# Antibody substitutions at an interface with carbamate kinase

Target, carbamate kinase: MLEGVAAVIDKDYASSLLARALGADLLLISTAVECAYRNFGRPEQEPLRTITASEGDQLIREGHFAAGSMLPKIRASIEFVRANGGIAIITDPPNITRALRGETGTRIIPD

Starting antibody Fv, numbered sequentially along each chain: VH: EVQLQQSGAELVKPGASVKLSCTASGFLFRFAALHWVKQRPEQGLEWIGRIVLENRNTKYDPKFQGKATITADTSSNTAYLQLSSLTSEDTAVYYCARNPRFDYWGQGTTLTVSS VL: DIVLTQSQKFMSTSVGDRVSVTCKASQNVGTSLAWYQQKPGQSPKALIYSASRRQSGVPDRFTGSGSGTDFTLTISNVQSEDLAEYFCQQHYSAPYTFGGGTKLEIK

A model of the two together, with the target as the first chain:
Amino acid sequence: MLEGVAAVIDKDYASSLLARALGADLLLISTAVECAYRNFGRPEQEPLRTITASEGDQLIREGHFAAGSMLPKIRASIEFVRANGGIAIITDPPNITRALRGETGTRIIPD
Amino acid sequence: EVQLQQSGAELVKPGASVKLSCTASGFLFRFAALHWVKQRPEQGLEWIGRIVLENRNTKYDPKFQGKATITADTSSNTAYLQLSSLTSEDTAVYYCARNPRFDYWGQGTTLTVSS
Amino acid sequence: DIVLTQSQKFMSTSVGDRVSVTCKASQNVGTSLAWYQQKPGQSPKALIYSASRRQSGVPDRFTGSGSGTDFTLTISNVQSEDLAEYFCQQHYSAPYTFGGGTKLEIK
């Protein structure tokens, strides 16, 4: 169990702003997929386990994420990590507990 | 209440190594990043590096690569800064701070490298 | 490396005045800019993060503004306890860097 307001679980971009305002140490974004992927939708698609904020920016510039789905979530994670300095986790609802334990999902960490 | 308590002042000889500590309380240590910052009067504040505590991921300013090693012990909520091959240039106050926006700072540890 | 420049090294003011400390970044840091206060003999204390967000417990006479490359810390109704050095710091990307500081003196 997390103590105080240490974590925010969010399905959309708006709650990233709330996590930053509350000074949370952890942002978890729930989505339809277990993790984010590089080269999404291409034969060389690979899951992303851990990326830094700057690596995330580079992946965005290179077009790795779908604009209407994963891209906003990656952006929100980068903004949170840069503001608060904790970590952000992207996963799907069935895997939230495993992701909190570090067993799956995508982590965005500060540079 | 968030606190970062640093180890006491050190007086060491050139060429030696030293390990400084920073013990945290009042927040979820596992999900934070702890940073080390060097302060000298004429050189100001310099970021040394940081450790992301959840996975022990470290990153250093290139100027401190090979000089500094950052580690942590989550069972004791303690981060460490080890400095090797000490010279007079390493004489400074060293701070630990939480997260890249440094919302909380330790009280500082004065390191003196005697010639 | 992102260089932060605080062009004024010293500023002198009187109790009740309004002062502004400036910080210029060598490249765009968005709003990822923090301000710290360091009183003589003490560790730095966080005042502002994300350009304009006040740290809990900081009096509202401290305000931050700016984005991109130009940032300002404004102290209204200056108090005698505001005698300190003020630093900006970017928290956008590693290596994290600091401004050179501005020492505020109270006449």

All structures and effects on binding described here were computed, not measured in experiments.

## 1. Heavy Asn55 and light Tyr96

With tyrosine in place of heavy Asn55 and arginine in place of light Tyr96, the mutant was predicted to bind far more weakly than the starting design. Asn55, in CDR-H2, had only grazed target Thr50, while Tyr96, in CDR-L3, had hydrogen-bonded to the target's Asp111 backbone. Losing that bond may have mattered, but no reliable pose emerged, and both substitutions were dropped.

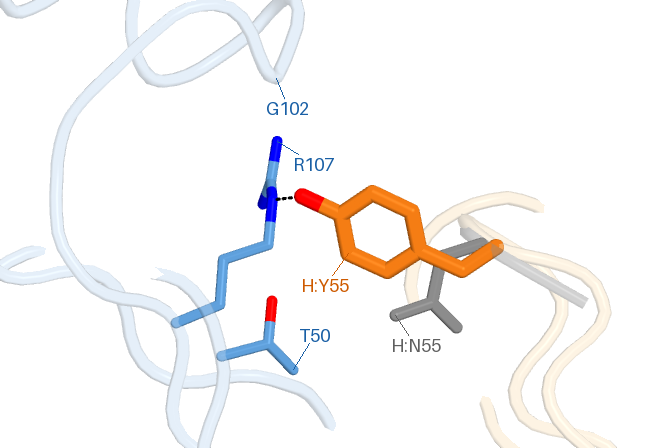
Tyrosine in place of heavy Asn55, with target Thr50, Gly102 and Arg107 (old side chain gray, new orange, target blue). Here and below, any dashes link polar atoms that lie close in one sampled model; some don't hold up in repeat predictions, and the text doesn't count them.

## 2. Heavy Val52 and light Ala94

Consider alanine in place of heavy Val52 and valine in place of light Ala94. Predicted affinity fell far below the starting design's. Val52 had rested against target Ile109 and Pro110, and Ala94 had touched target Asp111, hydrogen-bonding through its backbone. Shrinking one and enlarging the other plausibly spoiled the fit, though the mutant's pose was too uncertain to tell.

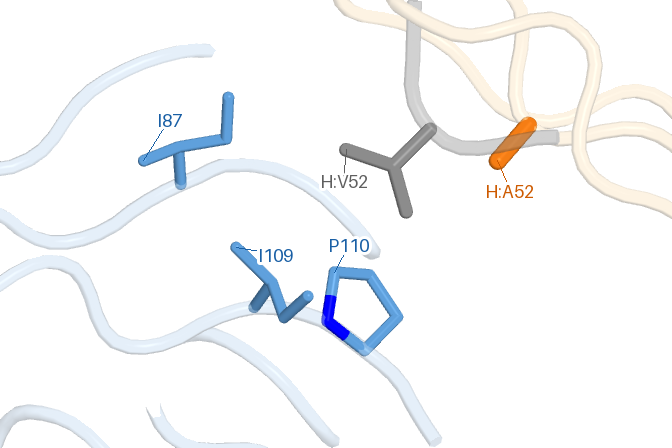
Alanine in place of heavy Val52, with target Ile87, Ile109 and Pro110.

## 3. Heavy Leu28 and Arg30

Against the same baseline, tyrosine in place of heavy Leu28 and valine in place of heavy Arg30 left predicted affinity about level. In CDR-H1, Tyr28 kept leucine's contact with target Leu2 but not Ala6, and Val30 lost arginine's hydrogen bond to the target's Leu100 backbone. The pose shifted, and new contacts, including a salt bridge from heavy Arg101 to target Asp25, may have compensated. Neither substitution was kept.

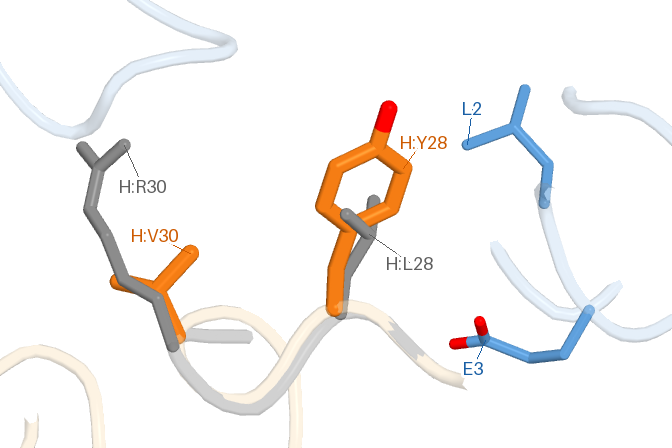
Tyrosine and valine in place of heavy Leu28 and Arg30, with target Leu2 and Glu3 and the old binder laid onto the new pose.

## 4. Heavy Arg101 and light Tyr92

With glutamine in place of heavy Arg101 and leucine in place of light Tyr92, predicted binding seemed weaker than at the start. Gln101, in CDR-H3, preserved the hydrogen bond to the target's Ala83 backbone and added one to Asn84. Leu92 still engaged target Arg82. These contacts did not explain the decline, though leucine may cover an arginine less well than a ring does.

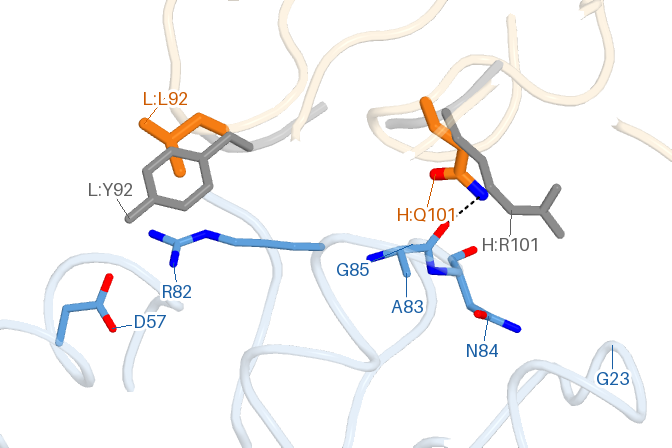
Glutamine in place of heavy Arg101 and leucine in place of light Tyr92, with target Arg82, Ala83 and Asn84.

## 5. Heavy Phe31 and light Tyr96

For the mutant with tryptophan in place of heavy Phe31 and asparagine in place of light Tyr96, predicted binding strength shrank. The larger ring stayed on target Leu26 and Ile87, trading Leu2 and Asp25 for Ile89 and Leu100. Asn96, probably too short, lost the hydrogen bond to the target's Asp111 backbone. Either substitution could have been responsible, and the starting design stayed ahead.

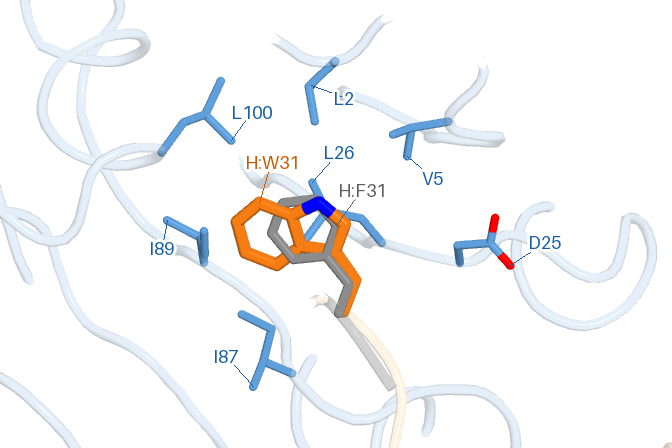
Tryptophan in place of heavy Phe31, with target residues including Leu26, Ile87, Ile89 and Leu100.

## 6. Heavy Phe31 and Arg98

With isoleucine in place of heavy Phe31 and serine in place of heavy Arg98, the mutant was a weaker predicted binder than the starting design. Phenylalanine's packing around target Leu26 and Ile87 vanished, as did Arg98's salt bridge to target Asp25. Heavy Arg101 took over that bridge in a shifted pose, so the missing ring may have been the costlier loss.

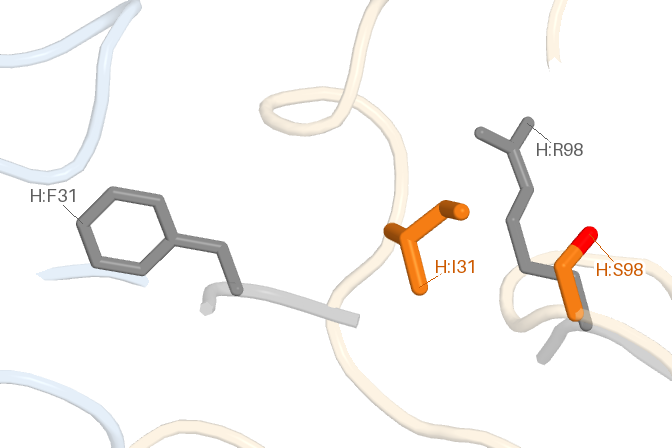
Isoleucine and serine in place of heavy Phe31 and Arg98, with the old binder laid onto the new pose and no target residue near enough to draw.

## 7. Heavy Arg30 and light Ser93

Consider serine in place of heavy Arg30 and valine in place of light Ser93. Predicted affinity hardly moved, and neither was kept. The hydrogen bond to the target's Leu100 backbone disappeared, but in a shifted pose heavy Phe31 reached that residue. Val93, like serine, only skimmed the target. Together with mutant 3, this suggested that Arg30 was dispensable.

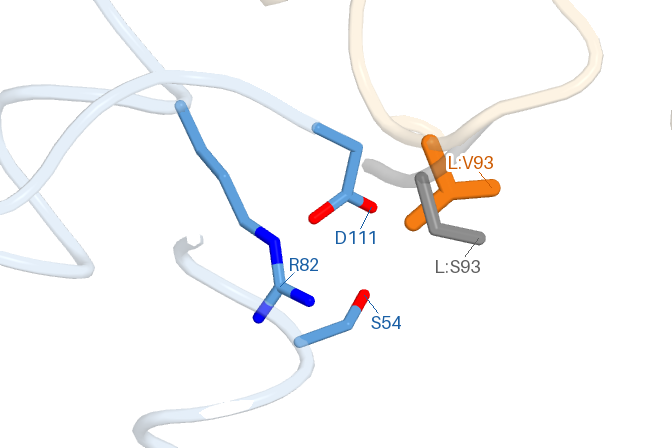
Valine in place of light Ser93, with target Ser54, Arg82 and Asp111.

## 8. Heavy Arg98 and Pro100

With the starting design still the baseline, isoleucine in place of heavy Arg98 and glutamate in place of heavy Pro100 lowered predicted affinity sharply. No dependable pose was found. The pair removed Arg98's bridge to target Asp25 and put a charge where proline had nestled against target Gly85 and Pro110, probably a poor environment for a carboxylate.

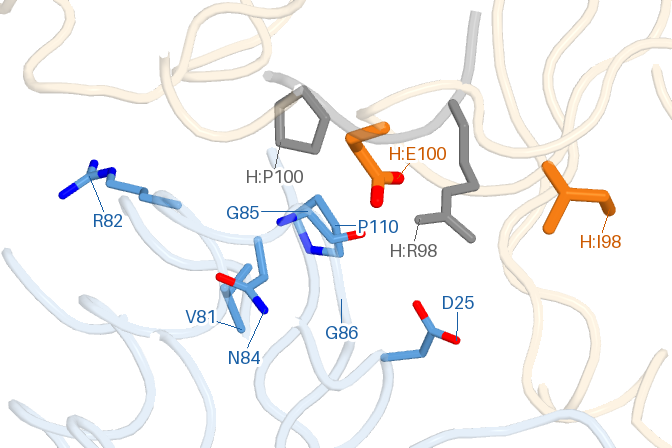
Isoleucine and glutamate in place of heavy Arg98 and Pro100, with target residues including Asp25, Gly85 and Pro110.

## 9. Heavy Glu54 and Pro100

With aspartate in place of heavy Glu54 and valine in place of heavy Pro100, predicted binding seemed stronger than at the start. Asp54 kept glutamate's packing against target Ile87 and Arg107 and the salt bridge to the latter. Val100 touched target Gly85 but no longer Pro110. The contacts offered no clear explanation, although a shorter acid has less flexibility to lose on binding. This became the best design so far.

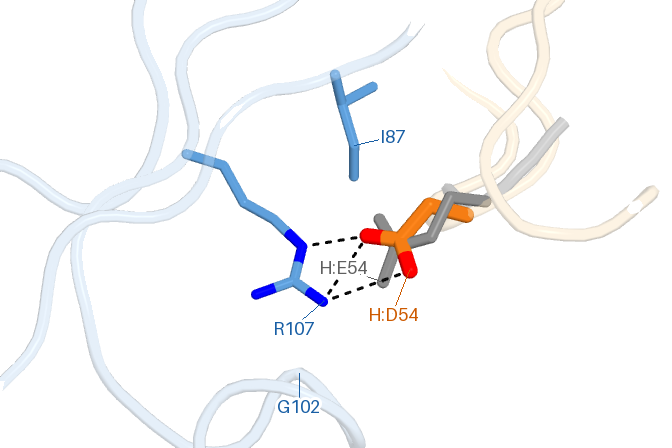
Aspartate in place of heavy Glu54, with target Ile87, Gly102 and Arg107.

## 10. Heavy Phe27 and Asp54

For the mutant with isoleucine in place of heavy Phe27 and proline in place of heavy Asp54, predicted binding strength dropped below the best design so far. Phe27 had merely brushed target Asp25, and isoleucine made no lasting contact. Pro54 still touched target Arg107 but lost the salt bridge and the contact with Ile87, suggesting that an acid suited this spot. Both were discarded.

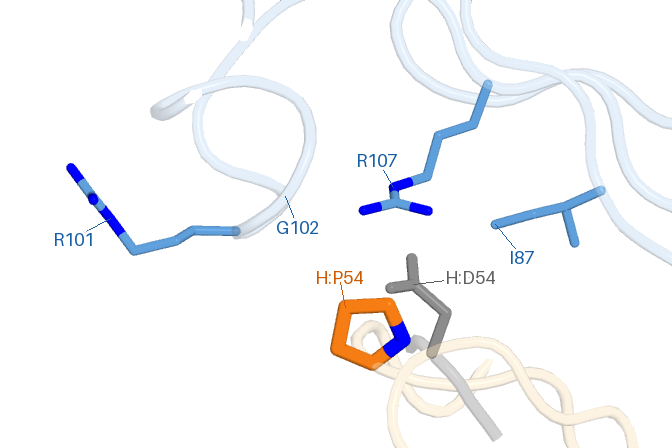
Proline in place of heavy Asp54, with target Ile87, Arg101, Gly102 and Arg107.

## 11. Heavy Ala33 and Val52

With tyrosine in place of heavy Ala33 and serine in place of heavy Val52, the mutant was predicted to bind more weakly than the best design so far. Tyr33 reached much further than alanine, covering target Ile87, Ile109 and Pro110. However, Ser52 lost valine's hold on the latter two, and heavy Asp54 lost its packing. As in mutant 2, shrinking Val52 may have hurt.

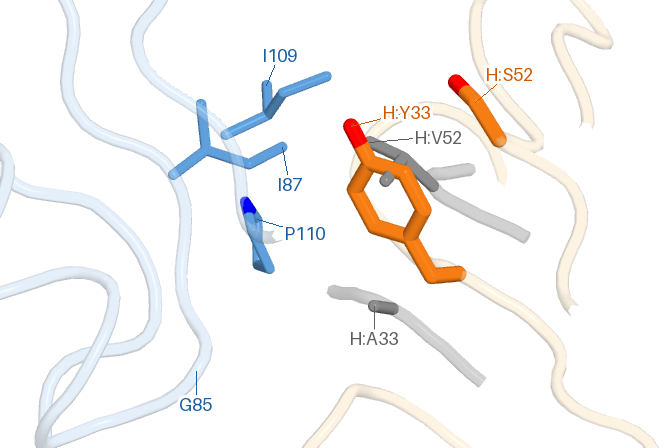
Tyrosine and serine in place of heavy Ala33 and Val52, with target Gly85, Ile87, Ile109 and Pro110.

## 12. Heavy Phe31 and light Tyr92

Consider tyrosine in place of heavy Phe31 and phenylalanine in place of light Tyr92. Predicted affinity roughly matched the best design so far, which was retained. Tyr31 stayed on target Leu26 and Ile87 and hydrogen-bonded to the Leu100 backbone, while heavy Arg30 lost its bond there. Phe92 held target Arg82 as tyrosine had. At both sites the ring seemed to matter more than a hydroxyl.

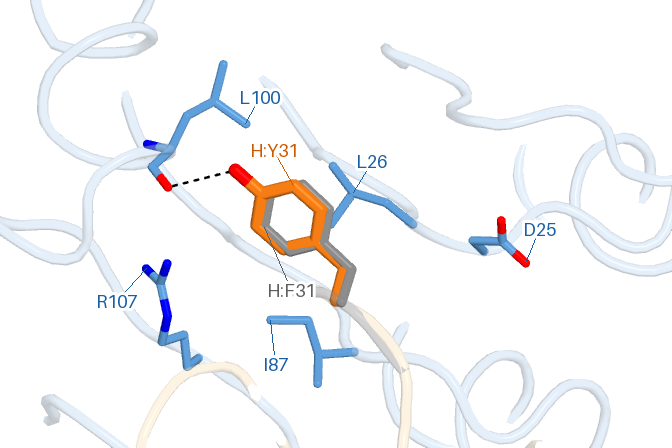
Tyrosine in place of heavy Phe31, with target residues including Leu26, Ile87 and Leu100.

## 13. Heavy Leu28 and light Ser50

Against the best design so far, isoleucine in place of heavy Leu28 and threonine in place of light Ser50 kept predicted affinity near baseline. Ile28 exchanged contacts with target Ala6 and Asp25 for Met1, while Thr50, in CDR-L2, remained at the fringe of target Ala83. Both positions appeared tolerant, and the mutant was set aside.

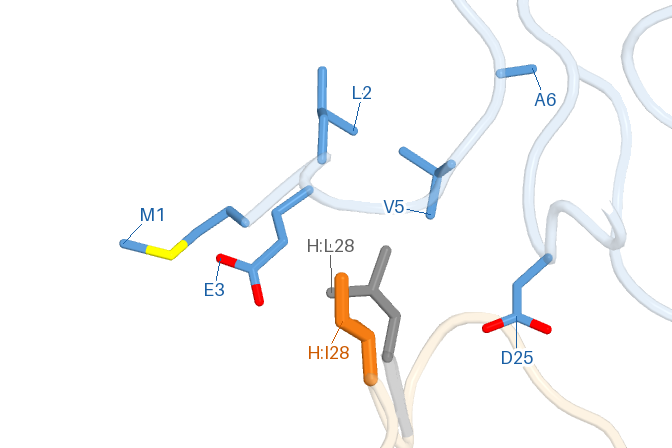
Isoleucine in place of heavy Leu28, with target residues including Met1, Ala6 and Asp25.

## 14. Heavy Leu28 and light Ser32

With isoleucine in place of heavy Leu28 and tyrosine in place of light Ser32, predicted binding seemed stronger than for the best design so far. Ile28 touched target Ala6 but lost Asp25. In CDR-L1, serine had scarcely reached target Arg82, whereas tyrosine lay against both Arg82 and Ala83. Since Ile28 had brought no gain in mutant 13, the new ring was the likelier cause. Both were carried forward.

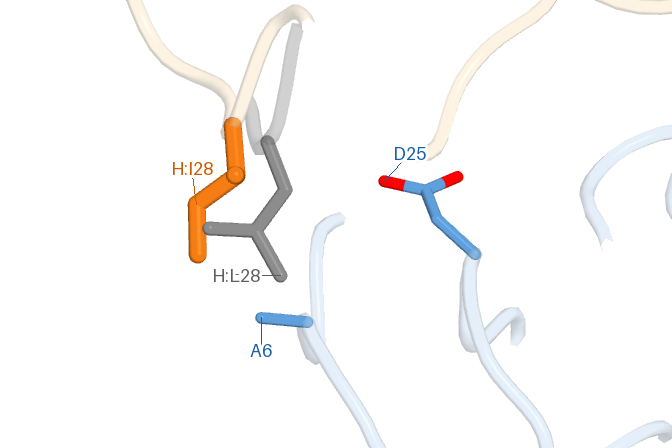
Isoleucine in place of heavy Leu28, with target Ala6 and Asp25.

## 15. Heavy Arg101 and light Tyr92

For the mutant with asparagine in place of heavy Arg101 and tryptophan in place of light Tyr92, predicted binding strength grew beyond the best design so far. Asn101 still touched target Asn84, and Trp92 kept the packing and backbone hydrogen bond with target Arg82. Heavy Val100 now reached Arg82 too, and heavy Asn99 regained a hydrogen bond to the target's Asn84 backbone. The broader ring may have covered the arginine better, but neither substitution was tested alone. Both were kept.

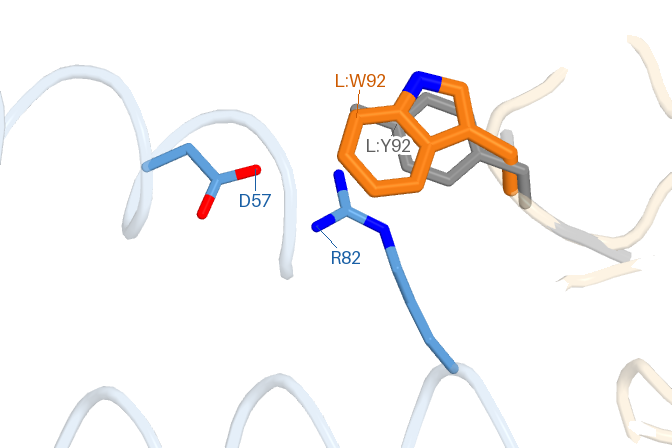
Tryptophan in place of light Tyr92, with target Asp57 and Arg82.

## The final design and what the target wants

Mutant 15 was best overall, predicted to bind far more strongly than the start. It carried heavy Ile28, Asp54, Val100 and Asn101, and light Tyr32 and Trp92.

Final sequence: VH: EVQLQQSGAELVKPGASVKLSCTASGFIFRFAALHWVKQRPEQGLEWIGRIVLDNRNTKYDPKFQGKATITADTSSNTAYLQLSSLTSEDTAVYYCARNVNFDYWGQGTTLTVSS VL: DIVLTQSQKFMSTSVGDRVSVTCKASQNVGTYLAWYQQKPGQSPKALIYSASRRQSGVPDRFTGSGSGTDFTLTISNVQSEDLAEYFCQQHWSAPYTFGGGTKLEIK

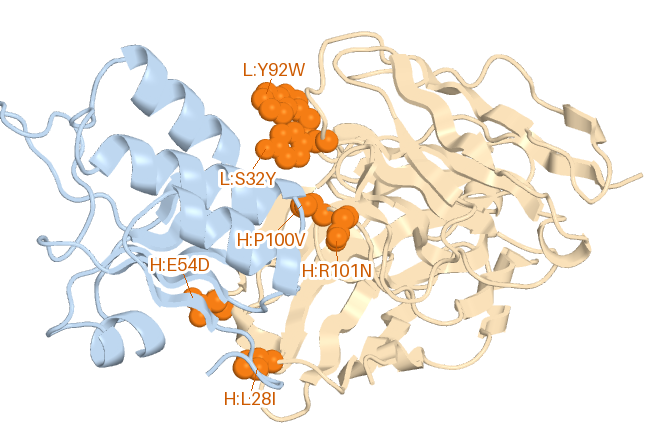
The final complex, with the target pale blue, the binder pale orange and side chains differing from the start as orange spheres.

Although substitutions always came in pairs, the predictions favored a consistent pattern. The target's helical Arg82 and Ala83 suited aromatic rings at light 32 and 92. Its strand residues suited phenylalanine or tyrosine at heavy 31 over Leu26 and Ile87, valine at heavy 52 over Ile109, and an acid at heavy 54 facing Arg107. Target Asn84 and Asp111 offered backbone hydrogen bonds to heavy Asn99 and Arg50 and light Tyr96, while heavy 100 suited a compact nonpolar side chain.

Heavy 28 and 30 appeared forgiving. The predictions argued against mutants that shrank heavy Val52, replaced heavy Arg98 or light Tyr96, removed the ring at heavy 31 or light 92, lost the acid at heavy 54, or put one at heavy 100.